# Side-chain changes in a nanobody against a Bacteriovoracales cyclic nucleotide-binding domain protein

Target, a cyclic nucleotide-binding domain protein from Bacteriovoracales (possibly one domain of it): MRKLENGNVLTLDKNTVDEISSHADVHTYPLQSNLYYEGQIPVVGYLLLEGHIQLLKNKKVKSVLSKGTLLGVHELMTNSPAQYSAQILPNTKVCFLDKSTILEFIHEHDTEDVGDLFKKLMIS

Starting nanobody, numbered sequentially along the chain: EVQLVESGGGLVQAGGSLRLSCVASGIIIEEHQMAWYRQPPGNERDWVATIDDDDTFYADSVKGRFTVSRDNAKNTLYLQMNSLEPEDTATYYCWDFDNNIWGQGTLVTVSS

The predicted pose of the binder on its target:
């Protein structure tokens, strides 16, 4: 995987989003919330299903992520601190991906394309 | 006390333009992250645009058609909406992210 832009994020096509989200819990955020702060190691990966997440560095907005964006996986799997804070904007839905779920994708024959994606996120 | 008052909404034909205004009191708008949201009939509020310092950010559905800006002397946030489509029909809200304060909204109706 090439060095990710703006906080190690990756935008996925709809089929990949659907495949990943079918294996994980969906959380709905009607109000703004913080997923993680720069310098913290995320405890799960996140897939943005609806709404928006903004990335900040030194309290300044650097990008606003749209649905289909995967974040936090590189940091989770490599035990690396986040370079950006991630804030959920109102009316957002997010899929949580714990480490065991990501490892299942990496090792499952039937999800080989998604597994390869996750392996590539771990290399950067 | 912080207040945000939106105006400029109305009925416009598809392809037309409108400029929305949000007059702020109780804050200095230049110092805050400000945003526009919209709520289509029967739906949730959805993000449209953000201005933070001199940086602007837009939802994909409005990129190239909408421009967020501000006039610091008038403490006013603007949304210039061009090439309006019926899907842009919504109540538009001004939002102060830092204080989590919303205005009352201004209705925009785009007829086909």
């Amino acid at each position: 995987m090439r060095k990710l832009e703006n906080g190690n994020v990756l935008t996925l096509d709809k089929n990949t989003v659907d495949e990943i989200s079918s294996h994980a819990d969906v959380h709905t955020y009607p109000l703004q919330s913080n997923l993680y702060y720069e310098g913290q190691i995320p405890v799960v990966g996140y897939l943005l299903l609806e709404g928006h997440i903004q990335l900040l560095k030194n309290k300044k907005v650097k990008s606003v992520l749209s649905k289909g964006t995967l974040l936090g996986v590189h940091e989770l799997m490599t035990n690396s601190p986040a370079q950006y804070s991630a804030q959920i904007l109102p009316n957002t839905k997010v899929c949580f991906l714990d480490k065991s779920t990501i490892l299942e994708f990496i090792h499952e024959h039937d999800t080989e394309d998604v597994g390869d994606l996750f392996k590539k996120l771990m290399i950067s | 006390e912080v207040q945000l008052v939106e105006s400029g909404g109305g009925l416009v034909q598809a392809g037309g333009s409108l400029r929305l205004s949000c007059v702020a009191s109780g804050i200095i708008i230049e110092e805050h992250q400000m945003a526009w949201y919209r709520q289509p009939p029967g739906n949730e509020r959805d993000w449209v645009a953000t201005i933070d310092d001199d940086d602007t950010f837009y939802a994909d559905s409005v990129k190239g058609r909408f421009t967020v800006s501000r006039d610091n002397a008038k403490n006013t946030l603007y949304l210039q909406m061009n090439s309006l489509e019926p899907e842009d029909t919504a109540t538009y809200y001004c939002w102060d992210f830092d204080n989590n304060i919303w205005g009352q909204g201004t209705l925009v109706t785009v007829s086909s």

All structures and effects on binding described here were computed, not measured.

## CDR2 and the target strand around V61

The first variant, D55→N in CDR2, was predicted to leave the stability of the complex essentially unchanged. D55 had formed a salt bridge with target K60, whereas the neutral asparagine only grazed target V61. Binder D53 now lay against the lysine, perhaps compensating. The starting design remained the baseline.

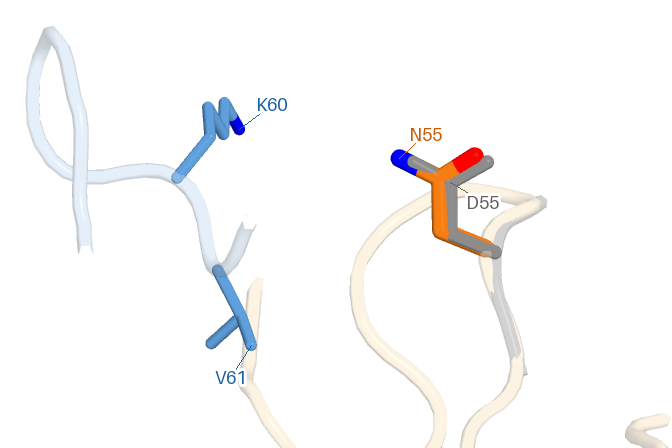
D55→N beside target K60 and V61, with the old side chain in gray, the new in orange and target residues in blue. The close-ups each come from a single predicted structure, whose polar contacts are dashed; a bond that most other predictions lack is treated as absent in the text.

D52→K/D55→N/F57→Y was predicted to destabilize the complex severely, and no reliable binding mode emerged. Binder D52 had hydrogen-bonded to the backbone of target V61, while F57 had covered target V61 through V64. A new positive charge near target K60 and K62 may have been repelled, although the changes were not separated.

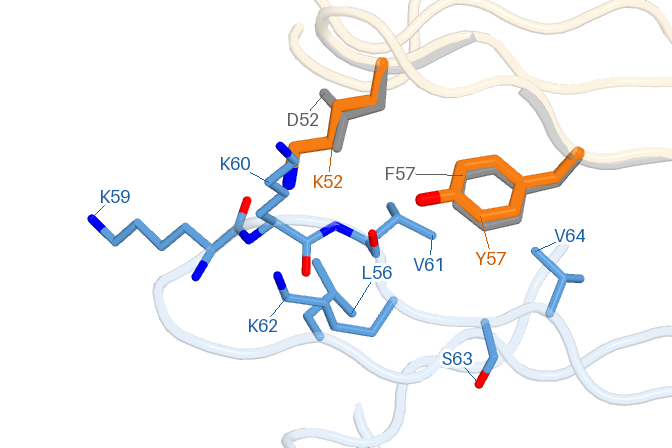
D52→K and F57→Y, laid onto the earlier pose, near target K59 through V64.

F57→M alone was also predicted to be strongly destabilizing, leaving the binder without a dependable placement. Methionine is hydrophobic but narrow and flexible, and it probably could not replace a flat ring spanning four target residues.

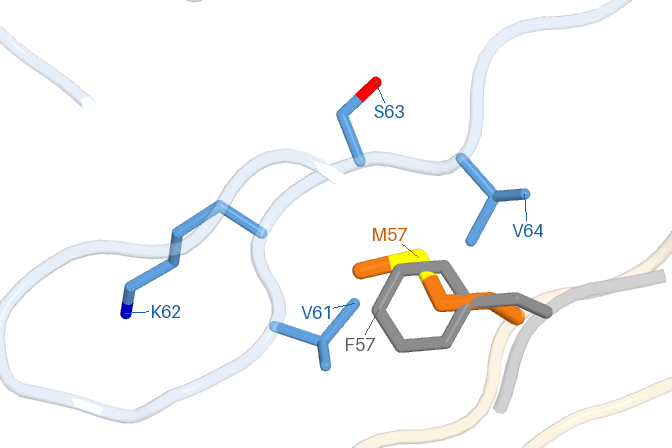
F57→M beside target V61, K62, S63 and V64.

## CDR3 and the flanks of CDR2

For F97→I/N100→I, both in CDR3, the prediction was a large destabilization. F97 had rested against target Q32 and L89, and N100 had lightly touched the same glutamine. With two branched aliphatic side chains in their place, the complex could not be modelled reliably, and neither change could be singled out.

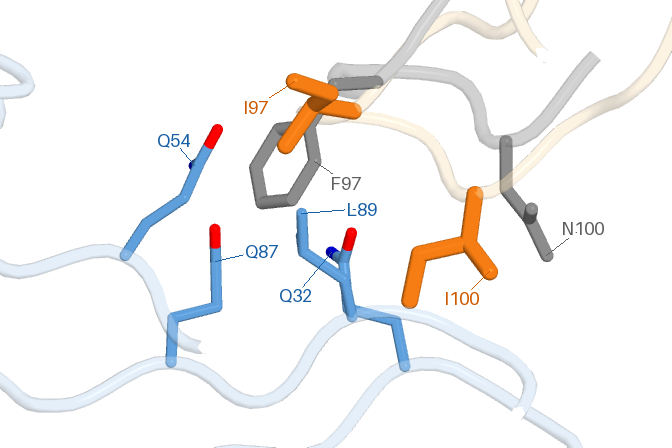
F97→I and N100→I near target Q32, Q54, Q87 and L89.

D52→E/A59→L was predicted to stabilize the complex and became the baseline. Glutamate kept the hydrogen bond to the backbone of target V61 but gave up aspartate's packing against that residue. Leucine just reached target H52, where alanine had made no lasting contact. These small differences did not clearly explain the gain.

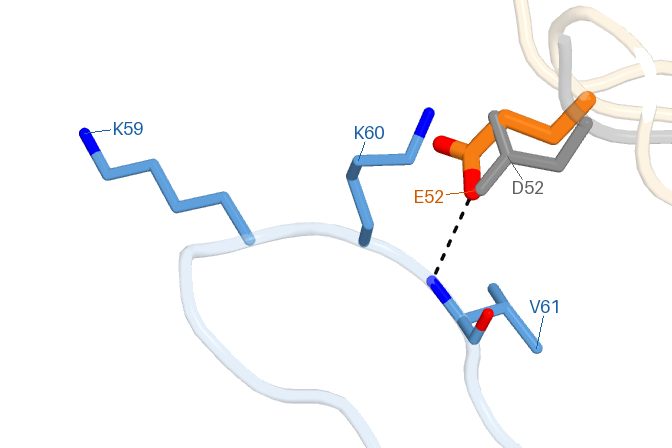
D52→E beside target K59, K60 and V61.

A marked destabilization was predicted for D53→L, which yielded no trustworthy docking geometry. In the new baseline, binder D53 formed a salt bridge with target K60. Leucine can offer a lysine neither charge nor a hydrogen bond, so this position appeared to need a polar, preferably acidic, side chain.

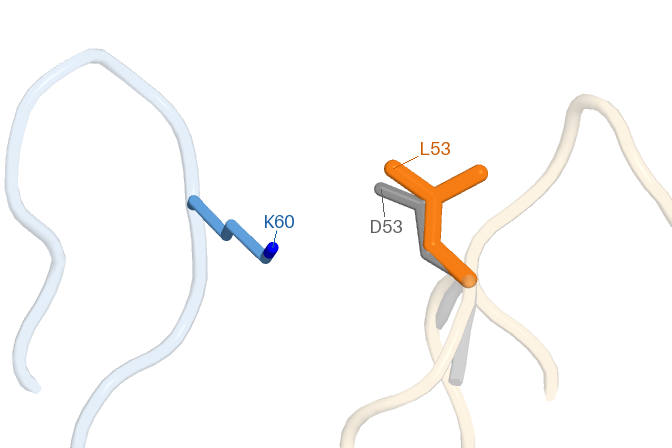
D53→L beside target K60.

W95→Q, at the base of CDR3, was predicted to stabilize the complex and was carried forward. Tryptophan had lain against target P90, whereas glutamine hydrogen-bonded to target Q32. Binder Y37 took up contact with the proline, and the backbone of binder F97 gained a hydrogen bond to Q32. Removing the bulky indole may have let these neighbours settle closer.

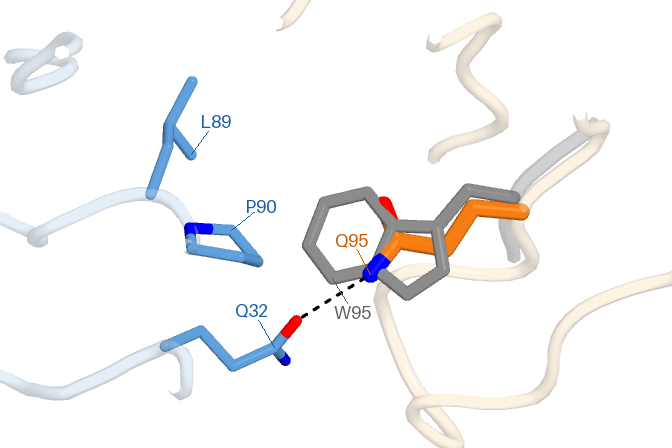
W95→Q among target Q32, L89 and P90.

## CDR1, CDR2 and CDR3 around target Q32, Q54 and V61

E52→S/L59→F/F97→Y shifted the binder and was predicted to destabilize the complex. The short serine lost the hydrogen bond to target V61, while F59 leaned on target H52. Y97 hydrogen-bonded to target Q87 and touched L56, but gave up phenylalanine's contacts with Q32 and L89. In CDR1, binder Q33 left target Q54 for the stretch from K59 to V61, and framework E44 and R45 lost target N91. The new contacts apparently did not repay these losses.

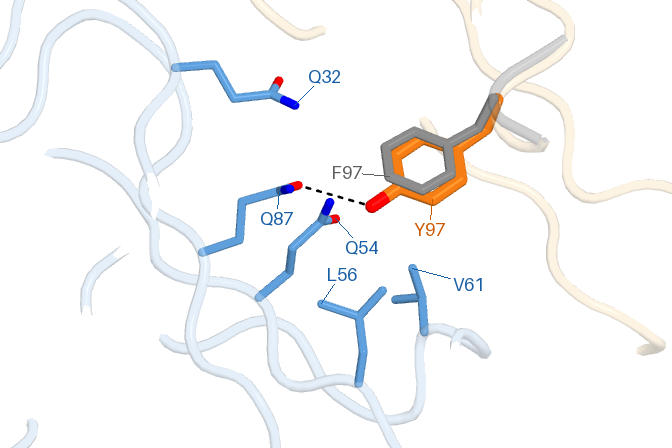
F97→Y, with the old binder laid onto the new pose, near target Q32, Q54, L56, V61 and Q87.

Q33→Y/F57→Y/N100→D was predicted to destabilize the complex greatly, with no convincing arrangement of the two chains. It altered three contacting residues at once: Q33, hydrogen-bonded to target Q54; F57, lying along the target strand; and N100, now resting on target Q32. Any of them could have been responsible.

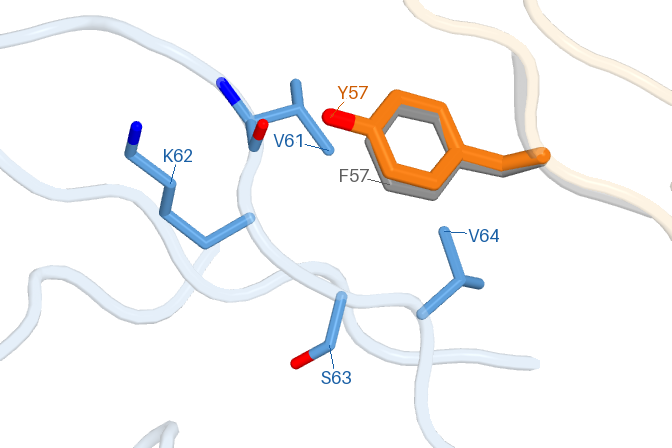
F57→Y, laid onto the earlier pose, beside target V61 through V64.

With D55→F/F97→N/N100→H, the predicted destabilization was again large, and the binder docked differently. N97 abandoned target Q32, Q87 and L89 to hydrogen-bond with S66 and the backbone of V64. H100 moved from target Q32 to R2, and F55 met target H52, whereas D55 had only brushed V61. These contacts belonged to another binding mode and said little about the original site.

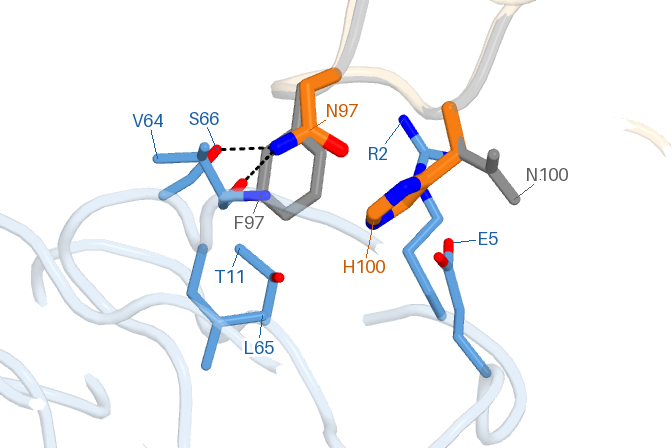
F97→N and N100→H, with the old binder laid onto the new pose, near target R2, V64, L65 and S66.

Q95→N made no appreciable difference to predicted stability, and glutamine was retained. The shorter amide lost the hydrogen bond to target Q32 and found no other steady partner. That bond therefore seemed dispensable, suggesting that the earlier gain at position 95 owed more to removing tryptophan.

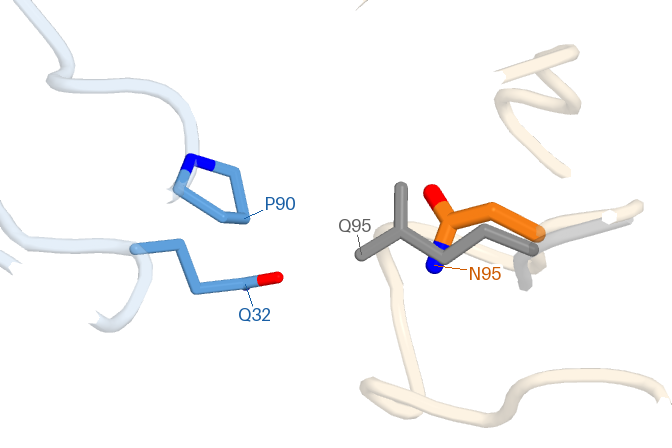
Q95→N near target Q32 and P90.

F57→N/L59→I/F97→L was predicted to be heavily destabilizing and gave no credible pose. It removed both the ring covering target V61 through V64 and the ring against target Q32, Q87 and L89, while position 59 had only a marginal contact at stake. Given the methionine result, losing F57 may have been sufficient.

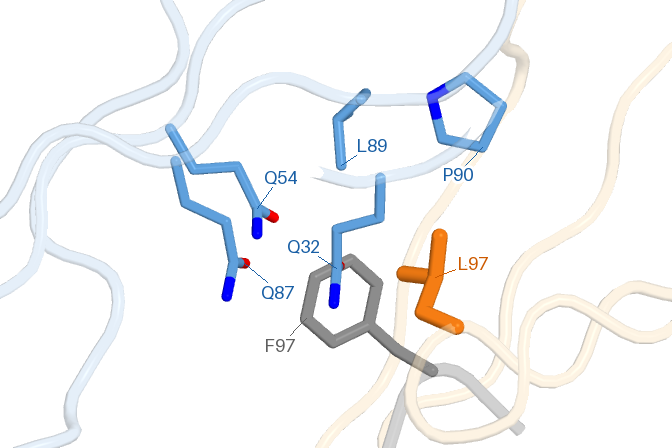
F97→L among target Q32, Q54, Q87, L89 and P90.

Q33→V/Q95→Y/F97→Q was likewise predicted to destabilize the complex substantially. Valine could not maintain the hydrogen bond to target Q54, and Y95 merely skimmed target Q32 and P90. Q97 still touched target Q32 and hydrogen-bonded to Q87, but the backbone bond to Q32 disappeared, as did the contact made by binder N100. Overall, the polar network around these target glutamines had thinned.

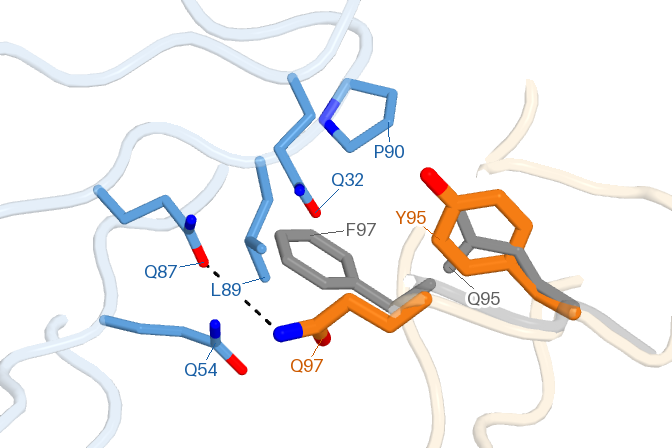
Q95→Y and F97→Q near target Q32, Q54, Q87, L89 and P90.

Destabilization was also predicted for D53→S/F57→Y/F97→I. Serine lost the salt bridge to target K60, tyrosine covered only target K62 and V64, and isoleucine made just glancing contact with target Q54 and V61. Binder Q33 again moved from target Q54 to K59 through V61, and binder R45 and E52 lost their hydrogen bonds to target N91 and V61, respectively. The damage thus extended beyond the changed residues.

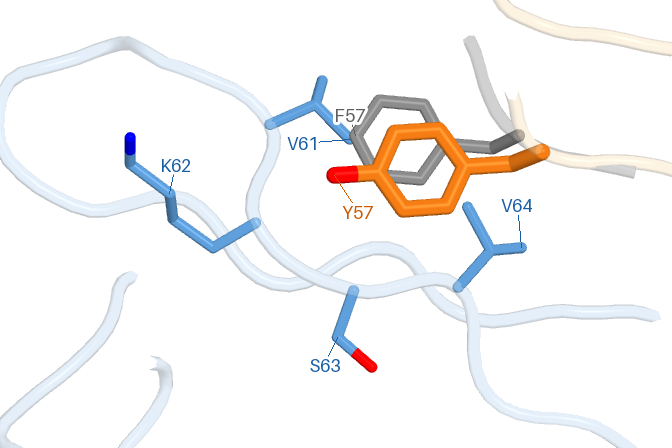
F57→Y against target V61, K62, S63 and V64.

I29→L/E52→D/F97→H was predicted to stabilize the complex and replaced the baseline. Position 29 made no lasting target contact before or after. The restored D52 kept its hydrogen bond and regained packing against target V61, which binder Q33 now also touched. H97 preserved the backbone bond to target Q32 and exchanged phenylalanine's packing for hydrogen bonds with target Q32, Q54 and Q87. A compact ring able to donate and accept hydrogen bonds plausibly suited this cluster of amides, although histidine was never tested alone.

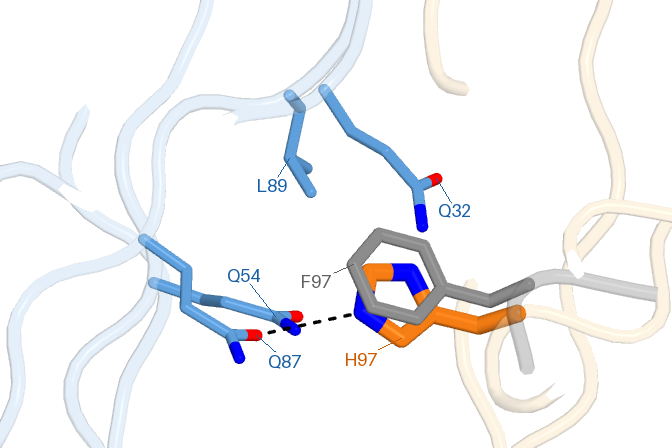
F97→H among target Q32, Q54, Q87 and L89.

D52→V was predicted to destabilize the complex sharply, and the binder no longer docked reliably. Aspartate had both touched target V61 and hydrogen-bonded to its backbone. Valine's side chain cannot form that bond, and its failure agreed with the loss of the bond in the serine variant.

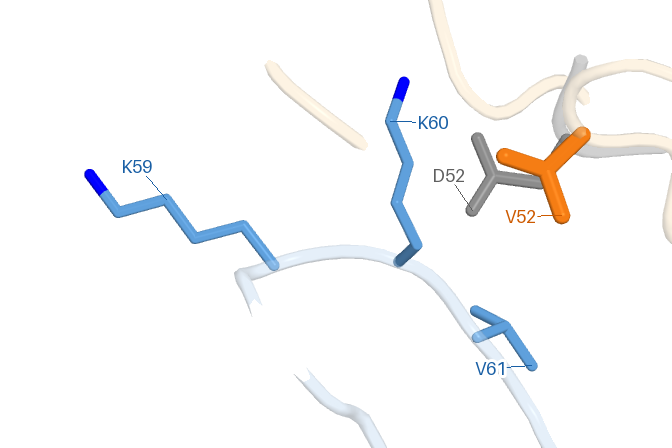
D52→V beside target K59, K60 and V61.

## The interface as a whole

The best design carried I29→L/A59→L/W95→Q/F97→H, with position 52 back at aspartate. It had a confidently modelled interface and was predicted to form a far more stable complex than the starting nanobody.

Its sequence: EVQLVESGGGLVQAGGSLRLSCVASGIILEEHQMAWYRQPPGNERDWVATIDDDDTFYLDSVKGRFTVSRDNAKNTLYLQMNSLEPEDTATYYCQDHDNNIWGQGTLVTVSS

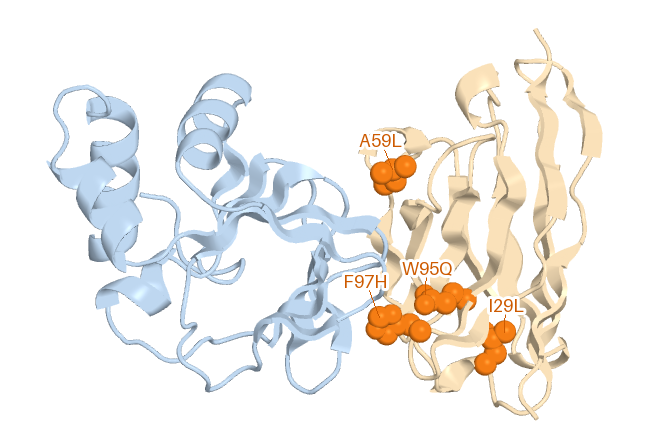
The final complex, with the target in pale blue, the binder in pale orange and the side chains that differ from the start as orange spheres.

Along the target strand from K60 to V64, the predictions favored three CDR2 features: aspartate or glutamate at 52 for the V61 backbone, aspartate at 53 for K60, and phenylalanine at 57 as a broad cover. Single changes to valine, leucine and methionine at these respective positions were each highly unfavorable, and no variant with tyrosine at 57 matched its baseline. The charge at binder position 55 appeared expendable.

Around target Q32, Q54 and Q87, the predictions favored polar partners: glutamine at binder position 33, histidine at 97, and a modest amide rather than a large aromatic at 95, with N100 retained. Aliphatic residues at 97 appeared only in unfavorable combinations, and a hydrogen bond to Q87 did not by itself ensure a gain. The framework completed the modelled interface, with Y37 and W102 on target P90, E44 and R45 at N91, and W47 against H52, V64 and L89. The favored designs added contacts while keeping this placement, whereas changes that displaced the binder were predicted to weaken the complex.